Substitutions in a nanobody designed against bacterial S-adenosylmethionine decarboxylase proenzyme

The target is a bacterial S-adenosylmethionine decarboxylase proenzyme.

Target sequence: MGKALGRHILLELSGCPYALLNDVEYVRKSLLEAAERAQVTIISDSFNMFNPHGVSGMVIIAESHISIHTWPEYGYAAIDVFTCGDSALPERAVEYLVEAFQPEEYTTYVVKRGILREEIPQAACEIDTRRVSCAG

Starting nanobody, numbered sequentially along its chain: QVQLQESGGGLVQAGGSLRLSCAASGSTSSIAVTGWYRQAPGKQRELLASILSTGFIHYADSVKDRFTISRDNAKNTVYLQINSLKPEDTAVYYCNSRTKLEILVYEHYWGQGTQVTVSS

A model of the two together, with the target as the first chain:
């Protein structure tokens, strides 16, 4: 992995069912499972339910963190999966979270963090947008 | 390619129970999520319960204590047991699958729906 200290995957989920995004325990369990699948070491977690809706939370991992904020009223969740080191598999967290929150559309931004060079890199971000289409 | 067929709906008195079935055929090993939805006249379709291929389950708060989702892998069938039925539960009930075509590539499949009518 080149000279970046970490990879930061920003995950945009759109068109998620309200009920999934407004359930603090489901959100917490989903991020903890995503961390297990990313093969990272879970240290602690903290999640908060807002009135009248919305969840914000974070899982602290030895490799950095996984965090979320949900807007159930818009069917939207903003997630970040930040990992360092070569053994972490943050893509597996992303795969699980897309299944767990059941969006109609999602976008990933893959950002390299901690580039320790004198030269400014040309591009440190990749963008991928996918839609879940209806078959036949 | 997955086909879904719901069954088990009907007319039932308030307080009664039904077991809805969603039988899947085709490429069933690629199903990542199965969900049960309902849509009452003039209302939006709402998710009631879902089960991931891993066995992880979610229930909407409105039905959490009355509905139970389960899966029989040998029959490729997902069930929704709906108990203590109320007139407000009257709706068409649909099952939906999210099938994984490739890594991070999914498609929806919907059944035709089964009517549940709860009389007072």
């Amino acid at each position: 992995m080149g000279k970046a200290l970490g990879r930061h995957i920003l995950l945009e989920l759109s068109g998620c069912p309200y009920a999934l995004l407004n359930d603090v325990e489901y959100v917490r369990k989903s991020l903890l499972e995503a961390a297990e699948r990313a093969q990272v070491t879970i240290i602690s977690d903290s999640f908060n339910m807002f009135n009248p809706h919305g969840v914000s939370g974070m899982v602290i991992i030895a490799e950095s963190h996984i965090s979320i904020h949900t807007w159930p009223e818009y069917g939207y969740a903003a997630i970040d999966v930040f990992t360092c080191g070569d053994s972490a598999l943050p893509e597996r967290a992303v795969e699980y979270l897309v299944e767990a929150f059941q969006p109609e559309e999602y976008t990933t931004y893959v950002v390299k963090r901690g580039i320790l060079r004198e030269e400014i890199p040309q591009a440190a971000c990749e963008i991928d947008t996918r839609r879940v289409s209806c078959a036949g | 390619q997955v086909q879904l067929q719901e069954s088990g709906g009907g007319l039932v008195q308030a307080g009664g129970s039904l077991r809805l079935s969603c039988a899947a055929s085709g490429s069933t090993s690629s199903i990542a999520v199965t969900g049960w939805y309902r849509q009452a006249p003039g209302k939006q379709r709402e998710l009631l319960a879902s089960i991931l291929s891993t066995g992880f389950i979610h229930y909407a708060d409105s039905v959490k204590d009355r509905f139970t989702i389960s899966r029989d892998n040998a029959k490729n069938t997902v069930y929704l047991q709906i108990n203590s039925l109320k007139p407000e539960d009257t709706a068409v009930y649909y099952c939906n699958s999210r099938t994984k075509l490739e890594i991070l590539v999914y498609e929806h499949y919907w059944g035709q729906g089964t009517q549940v009518t709860v009389s007072s």

Nothing here has been assayed: all structures and all effects on binding are model predictions.

1. The first variant changes the binder's valine 33 to isoleucine in CDR1, where valine rests against target Glu99 and Gln102. Under this substitution, predicted binding is much worse. Isoleucine keeps both contacts, but CDR3 loses the salt bridge from Lys100 to target Glu95 and its packing against target Val94 and Ala135. The extra carbon may crowd the site and shift the neighbouring loop. Val33 is retained.

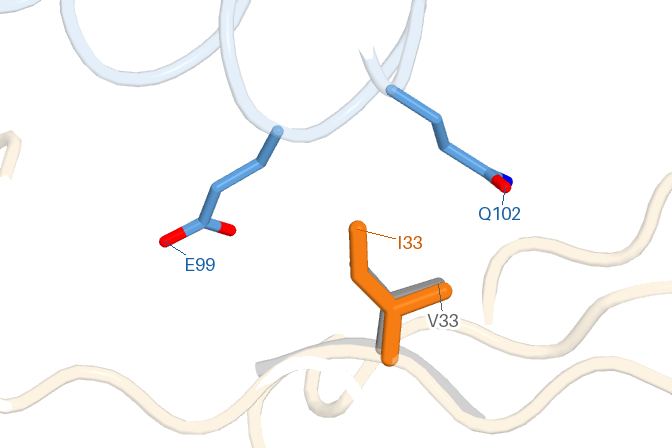
Valine 33 to isoleucine beside target Glu99 and Gln102, with the old side chain in gray, the new one in orange and target residues in blue. Throughout, dashed lines are the polar contacts of just the one model drawn; the text counts only contacts that most of the models share.

2. Phenylalanine 56 of CDR2, which lies against Tyr26 and Lys29 on a target helix, is changed to methionine. With this substitution, the binder is expected to bind more tightly. Methionine keeps both partners and also reaches target Tyr96, which binder Thr54 now touches too. A flexible nonpolar chain probably fits between the two tyrosines better than a rigid ring does. This variant becomes the parent sequence.

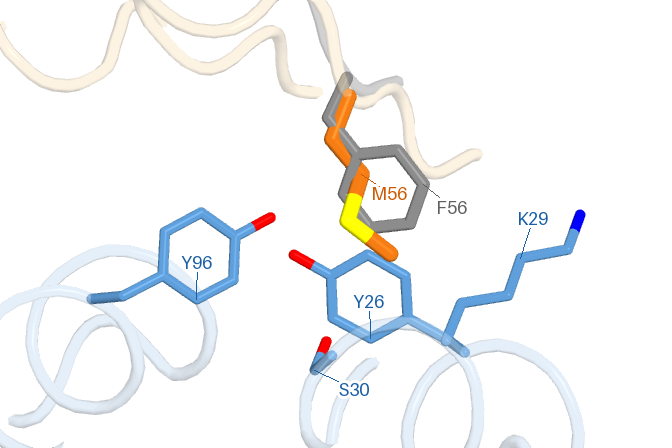
Phenylalanine 56 to methionine, with target Tyr26, Lys29, Ser30 and Tyr96.

3. Two CDR3 substitutions are combined, arginine 98 to proline and tyrosine 106 to proline. Arg98 hydrogen-bonds to the target backbone at Gln102 and Pro103 and forms a salt bridge with Glu104. Binder Tyr106 covers target Val98, Glu99 and Val132 and hydrogen-bonds to Glu99. Assuming the binder acquires both prolines, the modelled complex will be far less stable. No reliable binding arrangement emerges. The prolines remove both side chains and may distort the loop, but their effects cannot be separated. The parent sequence stands.

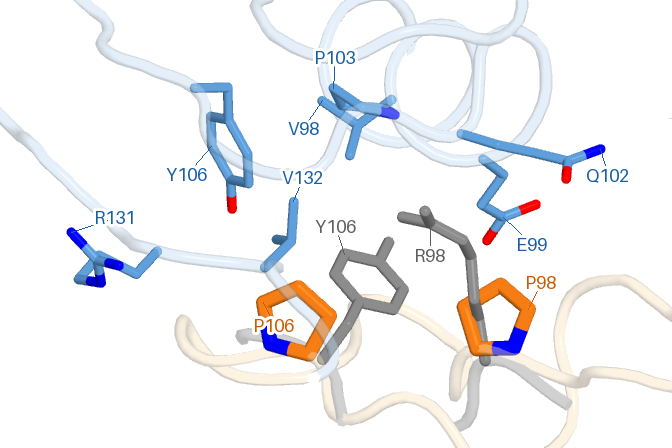
Arginine 98 to proline and tyrosine 106 to proline, with target Val98, Glu99, Gln102, Pro103 and Val132.

4. The next substitution is histidine 108 to tryptophan in CDR3. Histidine hydrogen-bonds to target Glu104, lies along Val132 to Cys134, and pairs its backbone with those of Ser133 and Ala135. Following this change, the target is predicted to be bound about as well as by the parent sequence. Tryptophan packs against Glu104 and Val132 and keeps only the backbone bond to Ala135, while binder Arg98 loses its salt bridge. The larger ring may make up for the missing polar contacts. His108 stays.

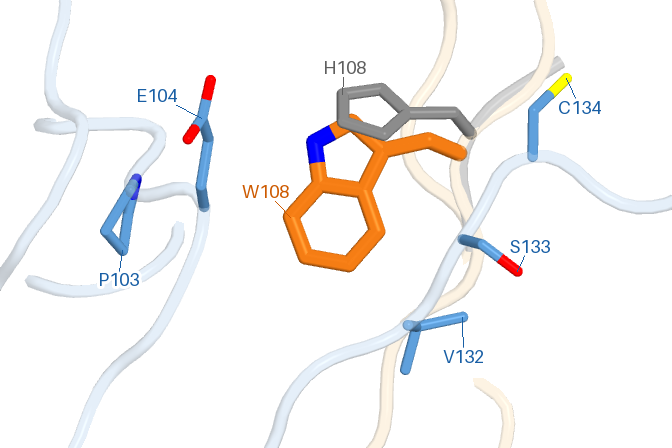
Histidine 108 to tryptophan, with target Glu104, Val132, Ser133 and Cys134.

5. This variant changes leucine 52 to tryptophan in CDR2, where leucine sits against the target's helical residues Tyr96 and Ala100. Under this substitution, computed binding is much worse. The nanobody cannot be placed on the target with confidence, plausibly because the double ring is too bulky for the space leucine fills. The substitution is dropped.

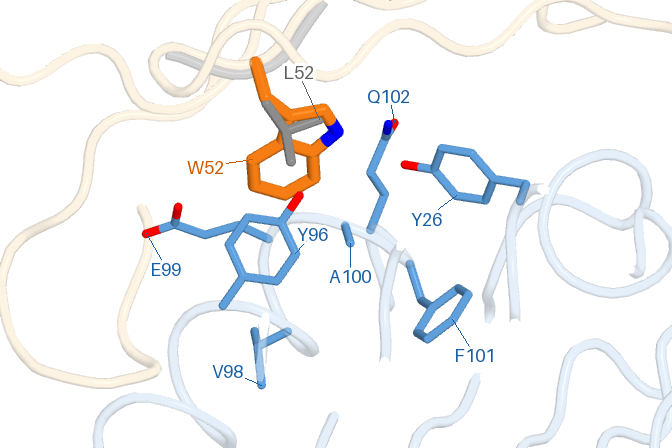
Leucine 52 to tryptophan, laid onto the parent's pose, with target Tyr26, Tyr96, Glu99 and Ala100.

6. At the end of CDR3, tyrosine 109, whose only partner is target Ala135, is changed to arginine. With this substitution, the binder is expected to bind about as tightly. Arginine touches the same alanine, and binder Tyr106 gains a backbone hydrogen bond with target Ser133. This peripheral contact apparently does not require an aromatic ring. The parent sequence keeps Tyr109.

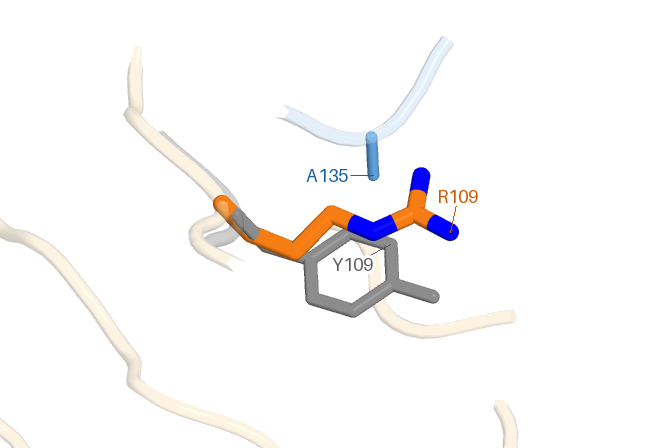
Tyrosine 109 to arginine, with target Ala135.

7. The substitution here is leucine 52 to histidine, again at the contact with target Tyr96 and Ala100. Assuming the binder acquires it, the modelled complex will be about as stable as before. Histidine keeps Tyr96 and trades Ala100 for packing and a hydrogen bond with target Glu99. Binder Val33, Thr54 and His108 each lose a contact, which may cancel the gain. The site seems to accept a compact side chain even if it is polar. Leu52 remains.

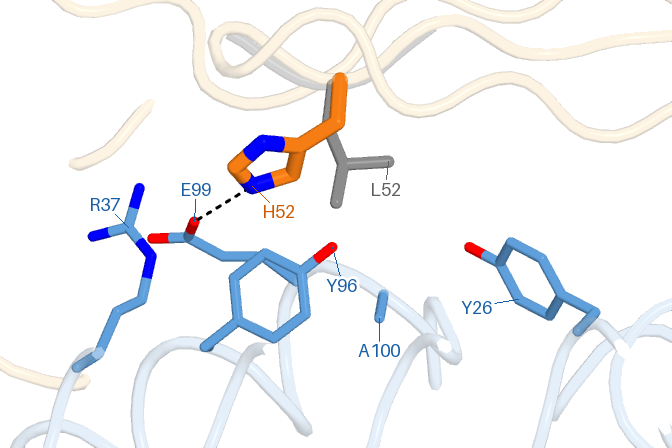
Leucine 52 to histidine, with target Tyr96, Glu99 and Ala100.

8. Serine 50 to glutamate is paired with threonine 54 to glycine, both in CDR2. Ser50 hydrogen-bonds to target Gln102, and Thr54 touches target Tyr96. Following these changes, the target is predicted to be bound far worse than by the parent sequence. The position of the nanobody becomes uncertain. A longer, charged side chain may not fit beside Gln102, although this variant alone cannot exclude a cost from the glycine. Neither substitution is kept.

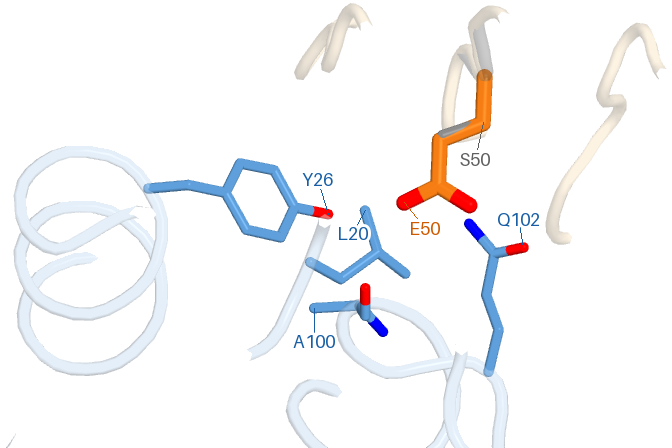
Serine 50 to glutamate, laid onto the parent's pose, with target Leu20, Tyr26, Ala100 and Gln102.

9. Serine 50 to asparagine is combined with valine 105 to tyrosine. The serine bonds to target Gln102, while Val105 in CDR3 only grazes target Tyr106 and Arg130. Under these substitutions, predicted binding is much worse. No dependable structure of the complex is obtained. Both variants that enlarge residue 50 fare poorly, suggesting limited room there, but each carries a second substitution that could be responsible. The parent sequence is unchanged.

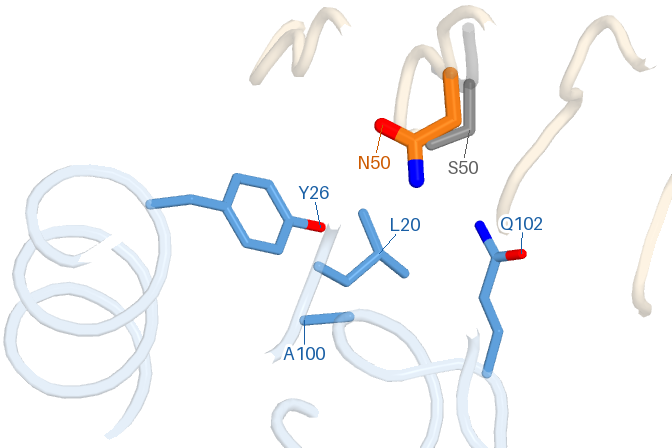
Serine 50 to asparagine, with target Leu20, Tyr26, Ala100 and Gln102.

10. This variant changes leucine 52 to lysine, replacing the side chain that meets target Tyr96 and Ala100. With lysine, the binder is expected to bind far less tightly. Its placement on the target is unresolved. Since histidine is tolerated, the likely problem is the length of lysine or the cost of burying a full charge, rather than polarity as such. Leu52 is retained.

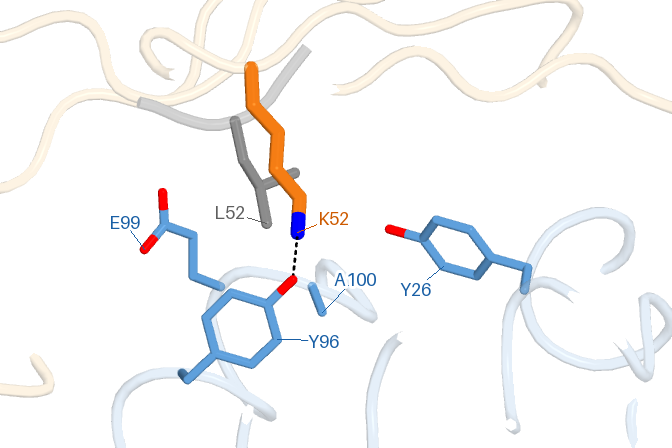
Leucine 52 to lysine, with target Tyr26, Tyr96, Glu99 and Ala100.

11. Alanine 32 to glutamine in CDR1 accompanies leucine 104 to tryptophan in CDR3. Ala32 touches target Glu99. Leu104 nestles between the helix bearing target Val94, Glu95 and Val98 and the strand bearing target Tyr106, to which its backbone hydrogen-bonds. Assuming the binder acquires both substitutions, the modelled complex will be far less stable. Glutamine still touches Glu99, but tryptophan leaves Glu95 and Val98 for target Glu91 and Thr108. Binder Thr54, Arg98 and Glu107 also lose contacts. The ring may be too large for the leucine's niche, though the glutamine could contribute. Both are discarded.

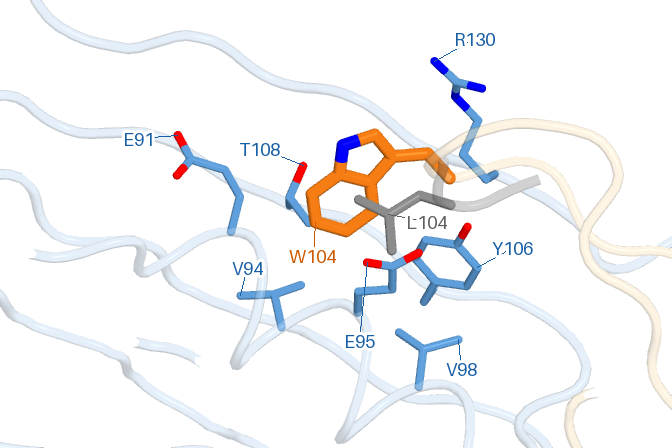
Leucine 104 to tryptophan, with target Glu91, Val94, Glu95, Val98, Tyr106 and Thr108.

12. Leucine 104 to valine is combined with tyrosine 106 to arginine. Together, the original binder residues cover a largely nonpolar target patch that includes Val94, Val98, Tyr106 and Val132. Following these changes, the target is predicted to be bound far worse than by the parent sequence. Valine makes no lasting contact, arginine only skims the surface, and binder Lys100 loses its salt bridge. Binder Leu101 moves onto target Glu95, Val98 and Tyr106, evidently without compensating. Poorer coverage of the patch is the likely cause, with each substitution's share unknown. The parent sequence stands.

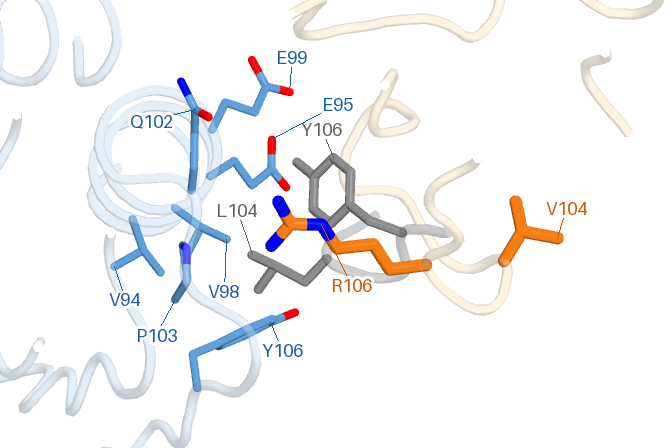
Leucine 104 to valine and tyrosine 106 to arginine, with target Val94, Glu95, Val98, Glu99 and Tyr106.

13. This variant carries threonine 54 to lysine and arginine 98 to leucine. Thr54 touches target Tyr96, and Arg98 makes its polar contacts with target Gln102, Pro103 and Glu104. Under these substitutions, predicted binding is better. Lysine keeps Tyr96 and forms a salt bridge with target Glu99, although it also lies against the like-charged target Arg37. Leucine only packs against Gln102. Binder His108 exchanges its bond to Glu104 for one to the Pro103 backbone, Leu52 reaches Glu99, and framework Trp110 reaches target Cys134. Meanwhile, Met56 loses target Tyr96 and Leu104 loses target Val98. Either the new salt bridge or repacking around the smaller, uncharged leucine could explain the gain. This variant becomes the parent sequence.

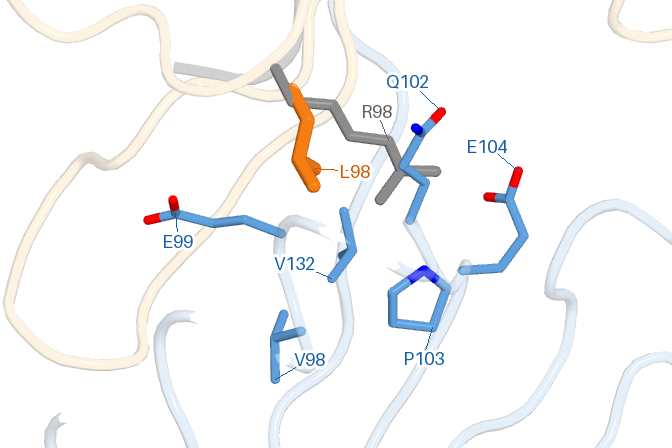
Arginine 98 to leucine, with target Gln102, Pro103, Glu104 and Val132.

14. The binder's tyrosine 106 is changed to serine. In the current parent sequence, its ring contacts target Val98, Glu99, Tyr106 and Val132, and it hydrogen-bonds to Glu99. With serine, the binder is expected to bind far less tightly. The short side chain holds no consistent contact with the target. This single substitution points to the ring as an anchor that a hydroxyl alone cannot replace, in keeping with the proline and arginine variants. The tyrosine stays.

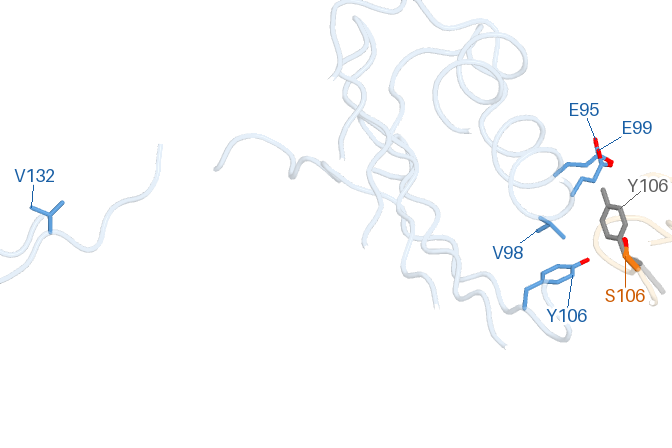
Tyrosine 106 to serine, with target Val98, Glu99, Tyr106 and Val132.

15. Isoleucine 103 of CDR3, which just brushes target Glu95, is changed to valine. Assuming the binder acquires this substitution, the modelled complex will be about as stable as before. Valine makes the same slight contact, so the missing carbon probably matters little. Binder His108 loses its backbone bonds to target Ser133 and Ala135, and Tyr109 leaves Ala135, with no evident cost. Ile103 is kept.

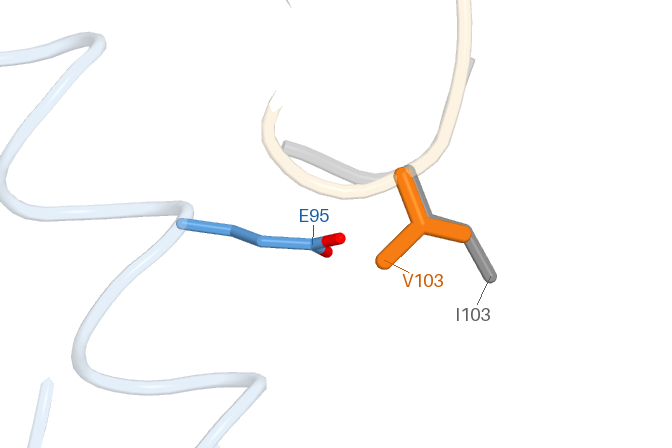
Isoleucine 103 to valine, with target Glu95.

16. Lysine 54 to serine is paired with isoleucine 103 to alanine. Lys54 touches target Arg37 and Tyr96 and forms the salt bridge with Glu99, while Ile103 is at the fringe of target Glu95. Following these changes, the target is predicted to be bound about as well as by the parent sequence. Serine hydrogen-bonds to Tyr96, alanine remains marginal, and binder Leu104 and Tyr106 gain hydrogen bonds to Glu95. These bonds and relief from repulsion by Arg37 may offset the lost salt bridge. Neither substitution is adopted.

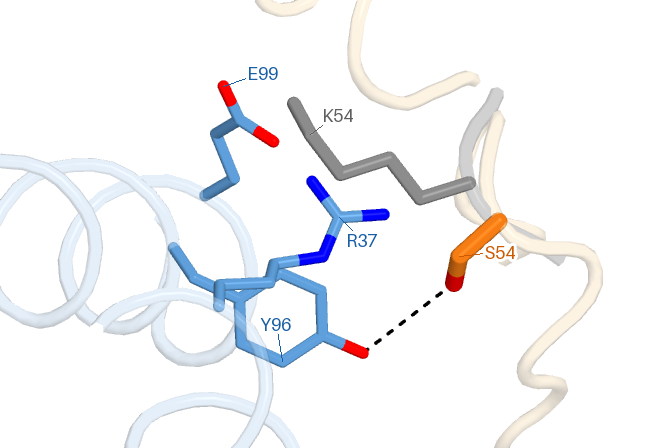
Lysine 54 to serine, with target Arg37, Tyr96 and Glu99.

17. This variant changes lysine 54 to glycine, removing the side chain that meets target Arg37, Tyr96 and Glu99. Under this substitution, predicted binding is essentially unaffected. Glycine has no persistent target contact, and binder Leu52, His58 and Val105 each lose one, while the CDR3 backbone gains hydrogen bonds to target Glu95 and Tyr106. The lysine therefore seems dispensable. By inference, Leu98 is the likelier source of the gain in variant 13, and Glu50 of the loss in variant 8, though neither is tested alone. The parent sequence is retained.

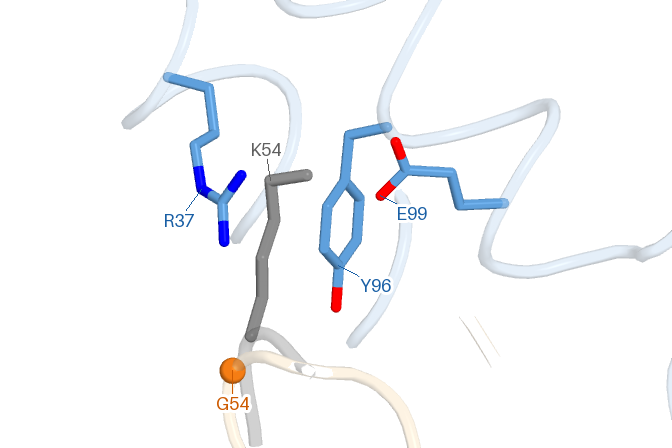
Lysine 54 to glycine, with target Arg37, Tyr96 and Glu99.

The best design overall is variant 13, which carries phenylalanine 56 to methionine, threonine 54 to lysine and arginine 98 to leucine. Its interface is modelled with confidence, and it is predicted to bind far better than the starting nanobody.

Final sequence: QVQLQESGGGLVQAGGSLRLSCAASGSTSSIAVTGWYRQAPGKQRELLASILSKGMIHYADSVKDRFTISRDNAKNTVYLQINSLKPEDTAVYYCNSLTKLEILVYEHYWGQGTQVTVSS

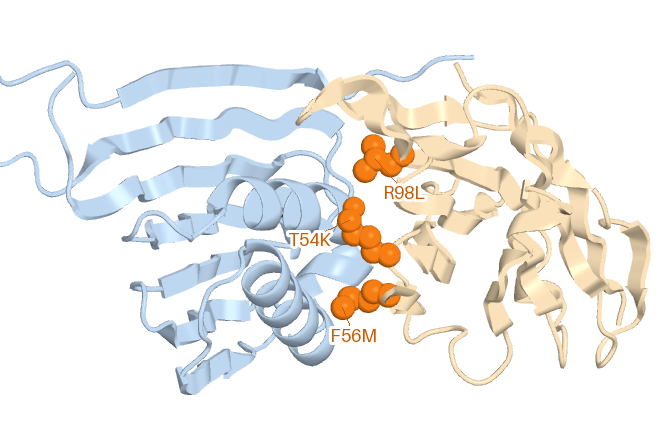
The final complex, with the target in pale blue, the binder in pale orange and the side chains that differ from the start as orange spheres.

The predictions favor a binder that covers the target helix from Val94 to Ala100 and the adjacent strands with well-fitted, mostly nonpolar side chains. The clearest anchor is binder Tyr106, whose ring spans target Val98 and Val132 while it hydrogen-bonds to Glu99. Leucine appears to suit binder position 104, beside target Val94, and position 98, against target Gln102. Position 52 needs a compact residue such as leucine or histidine, and position 56 favors methionine over phenylalanine against target Tyr26 and Lys29. Small residues, Val33 and probably Ser50, suit the approach to target Gln102. The final model also retains the Lys100 salt bridge to target Glu95, the His58 hydrogen bonds to target Ala19 and Asp23, and framework Leu47 against target Pro17 and Leu20, although these binder positions are never varied.

Binder positions 54, 103, 108 and 109 tolerate the replacements tried individually, and a new salt bridge or hydrogen bond does not by itself bring better predicted binding. The predictions disfavor added bulk at 33, tryptophan or lysine at 52, and loss of the ring at 106. Less certainly, because the evidence comes from paired substitutions, they also argue against enlarging residue 50, resizing residue 104 and placing prolines at 98 and 106.